Biochemist: The target is an archaeal TFIIS-type domain-containing protein, with this sequence: MVREKLNTRNRISNWMKVATREQVIRALRKVFEENRVISSQKRLRELVSSYLKKGEEVYHVSEERLRKLAIKEKLATVEIYSREGNPEKILAKCPVCGSNLDKIKNLTIWGGEVTIEYVCQTCGYWSGKKKRIPTKYVFHALSR

The starting antibody Fv, numbered sequentially along each chain, is: VH: QVQLQESGPGLVKPSETLSLTCTVSGYSITSGHHWNWIRQPFGKGLEWMGYINYSGITIFNPSLKNRVTISRDTSKNQFSLKLSSVTAADTAVYYCARTTERRSMAYWGQGTTVTVSS VL: DIQMTQSPSSLSASVGDRVTITCRASQDLKIFFNWYQQKPGKAPKLLIYYISNLQSGVPSRFSGSGSGTDYTFTISSLQPEDIATYFCQQSRIFLRTFGGGTKLEIK

Structural biologist: All structures and effects of sequence changes here are inferred from computational predictions, not measured.

Biochemist: Take VH Tyr51Gly/Ser55Arg with VL Tyr50Leu. VH Tyr51 hydrogen-bonds to the target's Glu117, VH Ser55 grazes its Lys129 and Lys130, and VL Tyr50 rests on its Thr77. Can this variant be regarded as beneficial?

Structural biologist: No, it is predicted to be severely detrimental, so the starting sequence remains the working design. No reliable binding pose emerges. Losing the bond to Glu117 and putting arginine near lysines are both plausible causes.

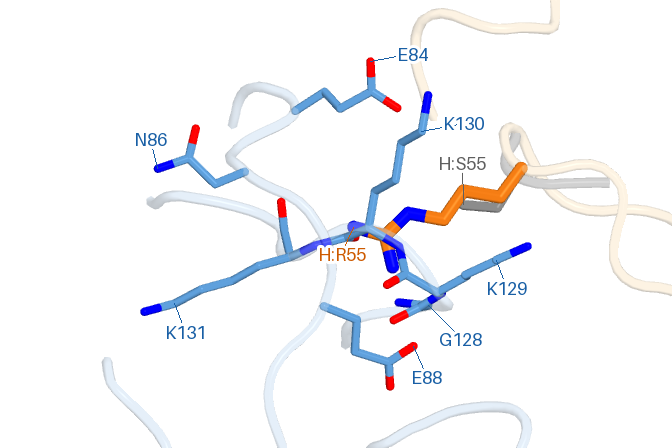
VH Ser55Arg overlaid on the earlier pose near target Glu84, Lys129 and Lys130, with the old side chain gray, the new one orange and target residues blue. Dashes in these pictures mark polar contacts in a single prediction; the text follows the consensus of the predictions, so the two can differ.

Biochemist: Could VH Ser55Glu, at that same lightly touching serine, cost the binder some of its grip?

Structural biologist: No, the predicted grip tightens, and this becomes the working design. The glutamate lies against the target's Gly128 and Lys129 and hydrogen-bonds to the backbone of Lys129 and Lys130. Securing this positively charged loop apparently outweighs repulsion from nearby Glu84.

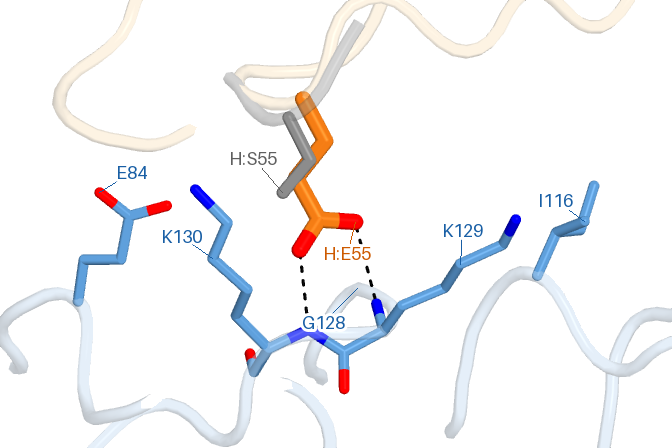
VH Ser55Glu with target Glu84, Gly128, Lys129 and Lys130.

Biochemist: Consider VH Gly32Asp with VL Asn53Phe/Arg92Tyr. The glycine brushes target Arg132, the asparagine bonds to Thr77 and touches His140, and the arginine's backbone bonds to Gln121. Does binding rise?

Structural biologist: No, predicted binding falls, and the variant is dropped. The aspartate forms a salt bridge with Arg132, the phenylalanine meets His140 and Ala141, and the tyrosine keeps the backbone bond. However, the Thr77 bond disappears, as does one from the VH Ser31 backbone to Arg132, and these losses may outweigh the gains.

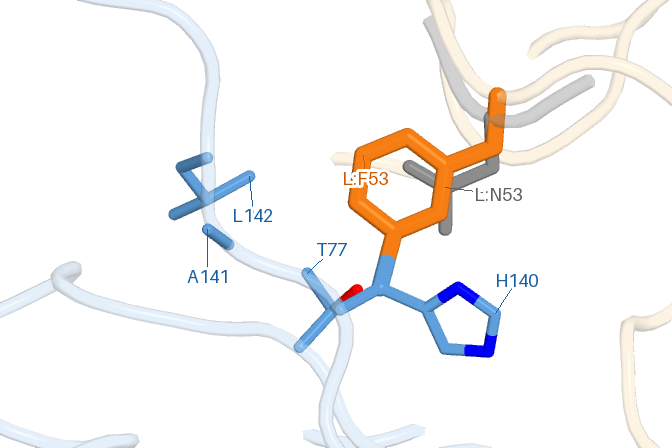
VL Asn53Phe with target Thr77, His140 and Ala141.

Biochemist: What is your verdict on VH Tyr54Phe/Ile57Gln with VL Phe32Ile? VH Tyr54 lies against target Glu84, Trp126 and Arg132 and bonds to the Gly128 and Lys130 backbone. VH Ile57 touches Ile116, and VL Phe32 covers Gln121, Cys123 and Gly124.

Structural biologist: Unfavourable; computed binding goes down. Without the hydroxyl, VH Phe54 retains only Trp126. The glutamine touches Ile116 and Lys129, but VL Ile32 scarcely reaches Gly124. Reduced contact at both aromatic positions is a likely explanation.

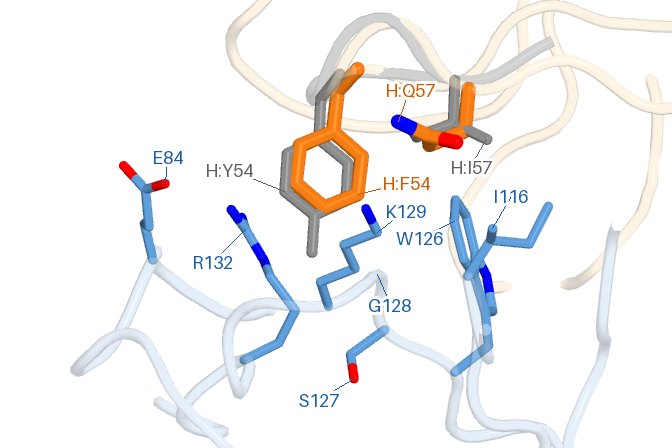
VH Tyr54Phe/Ile57Gln with target Ile116, Trp126, Lys129 and Arg132.

Biochemist: VH Ile59 sits against target Ile116. Where does VH Ile59Leu stand relative to the working design?

Structural biologist: About level in the predictions, so isoleucine stays. Leucine makes the same contact, suggesting that this hydrophobic spot accepts either shape.

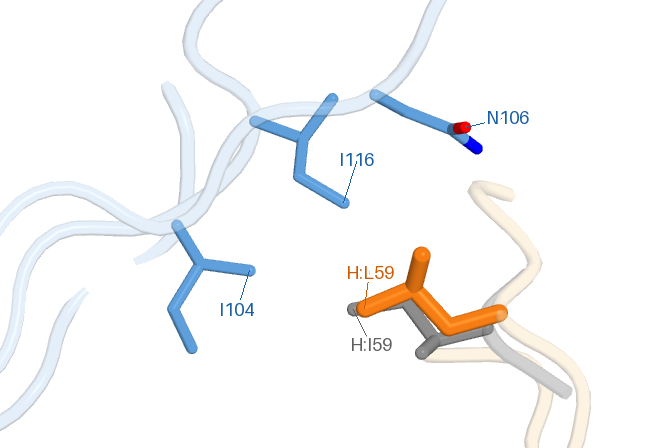
VH Ile59Leu with target Ile104, Asn106 and Ile116.

Biochemist: Would VL Asn53Phe alone, replacing the asparagine that contacts target Thr77 and His140, make binding worse or better?

Structural biologist: Worse, as modelled, and it is set aside. The ring spreads over Thr77, His140, Ala141 and Leu142. In this setting, the added packing seems not to repay the lost hydrogen bond to Thr77.

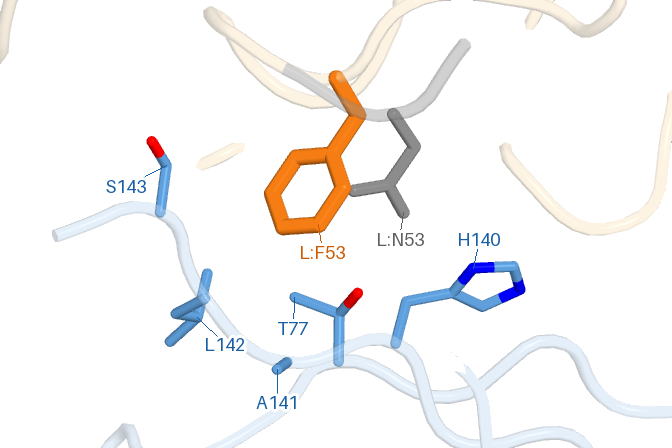
VL Asn53Phe with target Thr77, His140, Ala141 and Leu142.

Biochemist: Can VL Ile31Val/Asn53Phe/Arg92Tyr be regarded as beneficial? The isoleucine touches target Thr77, the asparagine Thr77 and His140, and the arginine Gln121 through its backbone.

Structural biologist: Yes, it is predicted to help, and all three substitutions enter the working design. Valine keeps Thr77 and tyrosine leans on Gln121. The phenylalanine now sits differently, against Arg36, Val37 and His140, while VL Tyr49 and Tyr50 also gain contact with His140. Perhaps the smaller valine lets these rings settle together, though its effect is not isolated.

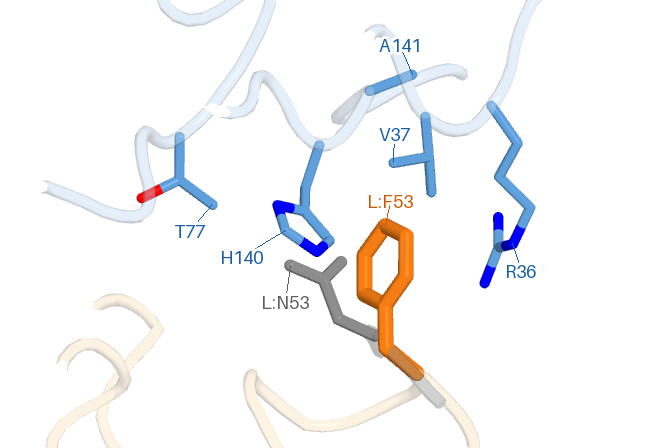
VL Asn53Phe with target Arg36, Val37 and His140.

Biochemist: VH Tyr51 both packs against and bonds to target Glu117. Could VH Tyr51Ser loosen the grip?

Structural biologist: Yes, the predicted grip loosens drastically, with no trustworthy pose, so tyrosine stays. Serine has a hydroxyl but probably lacks the reach and bulk to engage Glu117. Glycine would share that shortcoming, which fits the earlier result.

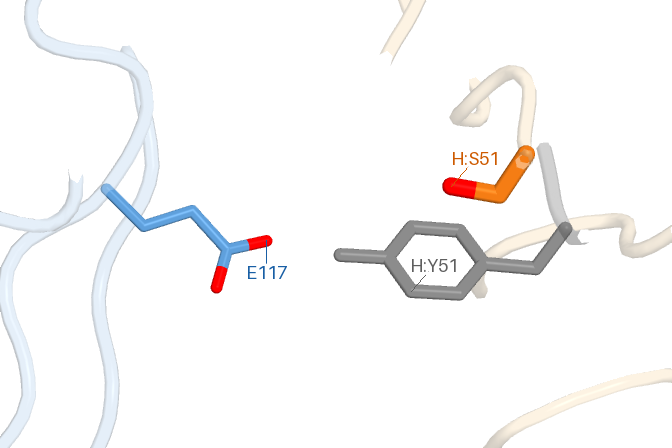
VH Tyr51Ser with target Glu117.

Biochemist: Does binding rise after VH Thr58Ile/Arg103Lys with VL Tyr50Ile? The threonine skims target Asn106. The arginine bonds to Gln121 and the Cys120 and Gly124 backbone. The tyrosine touches Thr77 and His140 and bonds to the Val78 backbone.

Structural biologist: No, predicted binding falls steeply, and the variant is discarded. The pose shifts, the lysine pairs with Glu117 instead, and both isoleucines make little or no contact. Lysine cannot reproduce arginine's spread of hydrogen bonds, nor isoleucine those of tyrosine, so either change might dislodge the antibody.

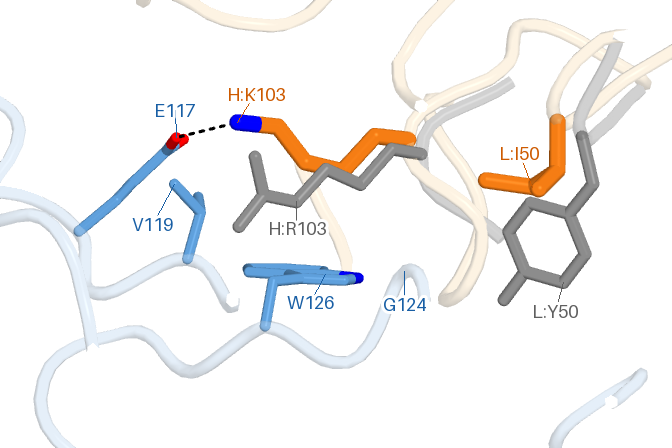
VH Arg103Lys and VL Tyr50Ile, with the old binder overlaid on the new pose, near target Glu117, Val119, Gly124 and Trp126.

Biochemist: What about VH Gly32Asp/Ile57Ala with VL Lys30Asn? The glycine only skirts target Arg132, the isoleucine touches Ile116, and the lysine hardly meets Gln121.

Structural biologist: Favourable; computed binding goes up, and all three are carried forward. Aspartate forms a salt bridge with Arg132, alanine still touches Ile116, and asparagine bonds to the Gln121 and Thr122 backbone. The VH Thr58 backbone also gains a bond to Asn106. These polar contacts probably help, but no substitution can claim the credit, and the aspartate also appeared in a weaker variant.

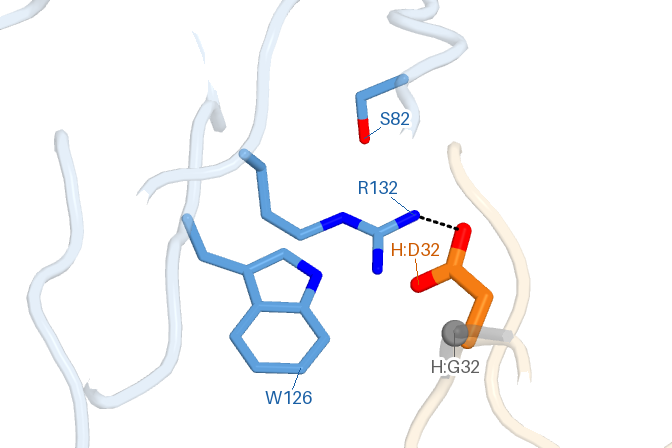
VH Gly32Asp with target Ser82, Trp126 and Arg132.

Biochemist: VL Phe32 now rests on target Gln121 and Gly124. Where does VL Phe32Leu stand?

Structural biologist: Behind the working design in predicted binding. Leucine finds no lasting contact. Like isoleucine earlier, it seems unable to replace a broad, flat ring here.

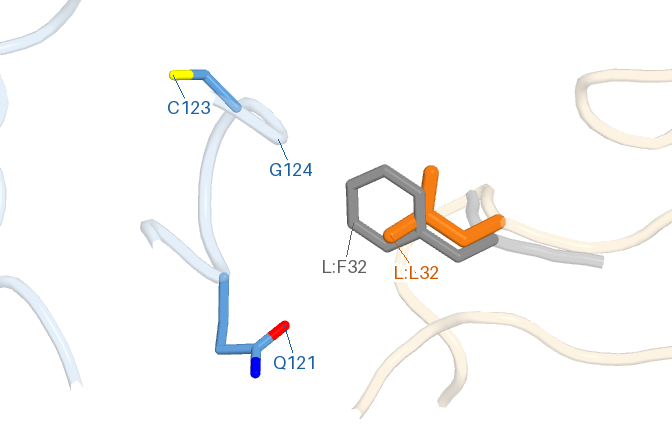
VL Phe32Leu with target Gln121, Cys123 and Gly124.

Biochemist: Would VH Ile59Lys with VL Val31Leu/Phe32Tyr be worse or better? The isoleucine contacts target Ile116, the valine Thr77 and Leu142, and the phenylalanine Gln121 and Gly124.

Structural biologist: Far worse in the predictions, with no convincing pose, so none is kept. A charge against hydrophobic Ile116 could be responsible, as could crowding by the larger VL side chains.

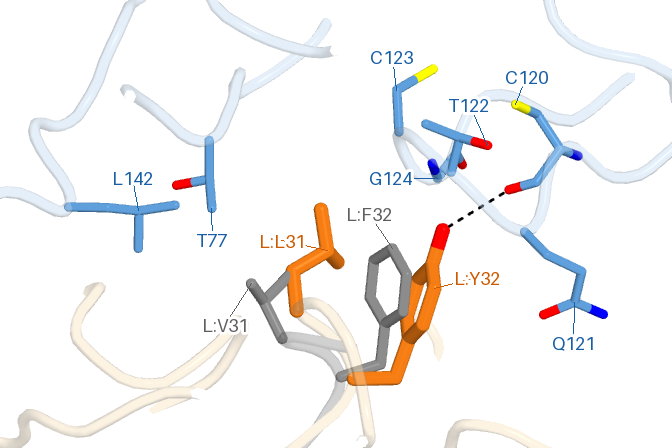
VL Val31Leu/Phe32Tyr with target Thr77, Gln121, Gly124 and Leu142.

Biochemist: VH Glu101 now touches target Ile80 and Tyr81 and lies near the like-charged Glu79. Can VH Glu101Pro be regarded as beneficial?

Structural biologist: No, it is predicted to be roughly inconsequential, and glutamate stays. Proline keeps only the Tyr81 contact. Relief from repulsion may offset the lost packing.

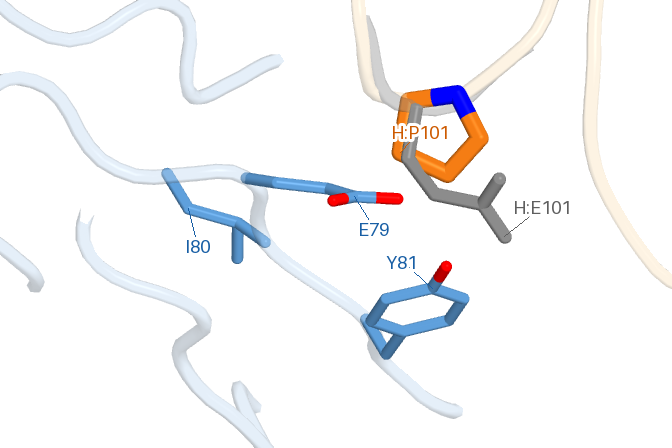
VH Glu101Pro with target Glu79, Ile80 and Tyr81.

Biochemist: Could VH Glu55Arg/Glu101Asp with VL Tyr92Arg cost some grip? VH Glu55 holds the target's Lys129 and Lys130 backbone, VH Glu101 touches Ile80 and Tyr81, and VL Tyr92 contacts Gln121.

Structural biologist: Yes, the predicted grip loosens greatly, and the variant is rejected. VH Arg55 pairs with Glu84 but gives up the backbone bonds and approaches positive Lys130. The aspartate loses the packing while staying near Glu79, and VL Arg92 preserves the Gln121 contacts. The VH substitutions therefore look the likelier causes.

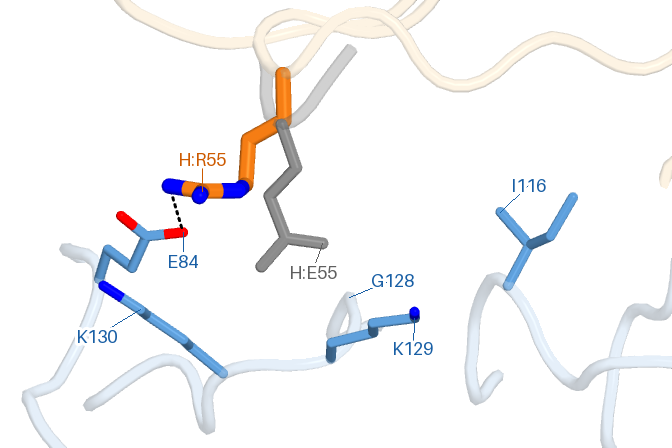
VH Glu55Arg with target Glu84, Lys129 and Lys130.

Biochemist: Which design comes out best overall?

Structural biologist: The one with VH Gly32Asp/Ser55Glu/Ile57Ala and VL Lys30Asn/Ile31Val/Asn53Phe/Arg92Tyr. It has a confidently modelled interface and is predicted to bind far better than the start: VH: QVQLQESGPGLVKPSETLSLTCTVSGYSITSDHHWNWIRQPFGKGLEWMGYINYEGATIFNPSLKNRVTISRDTSKNQFSLKLSSVTAADTAVYYCARTTERRSMAYWGQGTTVTVSS VL: DIQMTQSPSSLSASVGDRVTITCRASQDLNVFFNWYQQKPGKAPKLLIYYISFLQSGVPSRFSGSGSGTDYTFTISSLQPEDIATYFCQQSYIFLRTFGGGTKLEIK

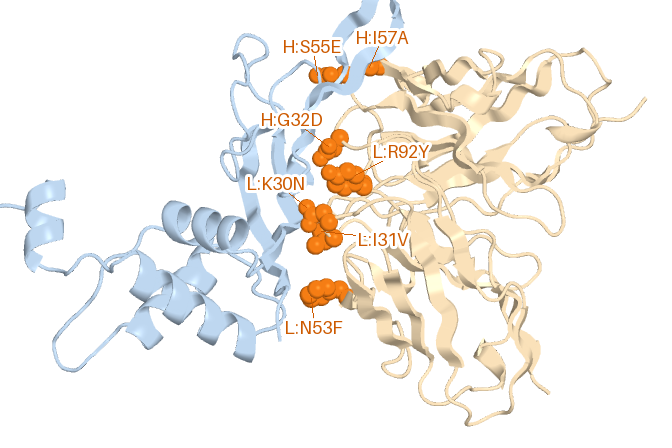
The whole final complex, with the target pale blue, the binder pale orange and side chains differing from the start as orange spheres.

Biochemist: What does this target want from a binder?

Structural biologist: The predictions favour tyrosine at VH 51, bonding to target Glu117 alongside VH His34 and Asn53, glutamate at VH 55 for the Lys129 loop, and phenylalanine at VL 32 over Gln121 and Gly124. Single substitutions support those three choices. At VH 59, either isoleucine or leucine suits Ile116.

Combined variants give less certain support for VH Tyr54 on Trp126, VH Asp32 against Arg132, hydrogen bonds from VH Arg103 and VL Asn30 around Gln121, and VL Tyr50 among the rings at His140. VL Phe53 is favoured only in company, here with VL Val31 and Tyr92.

The predictions argue against small residues at VH 51, aliphatic ones at VL 32 and, more tentatively, positive charge at VH 55 or 59. A new salt bridge is no guarantee of improvement, especially when it comes at the cost of hydrogen bonds to the target's backbone.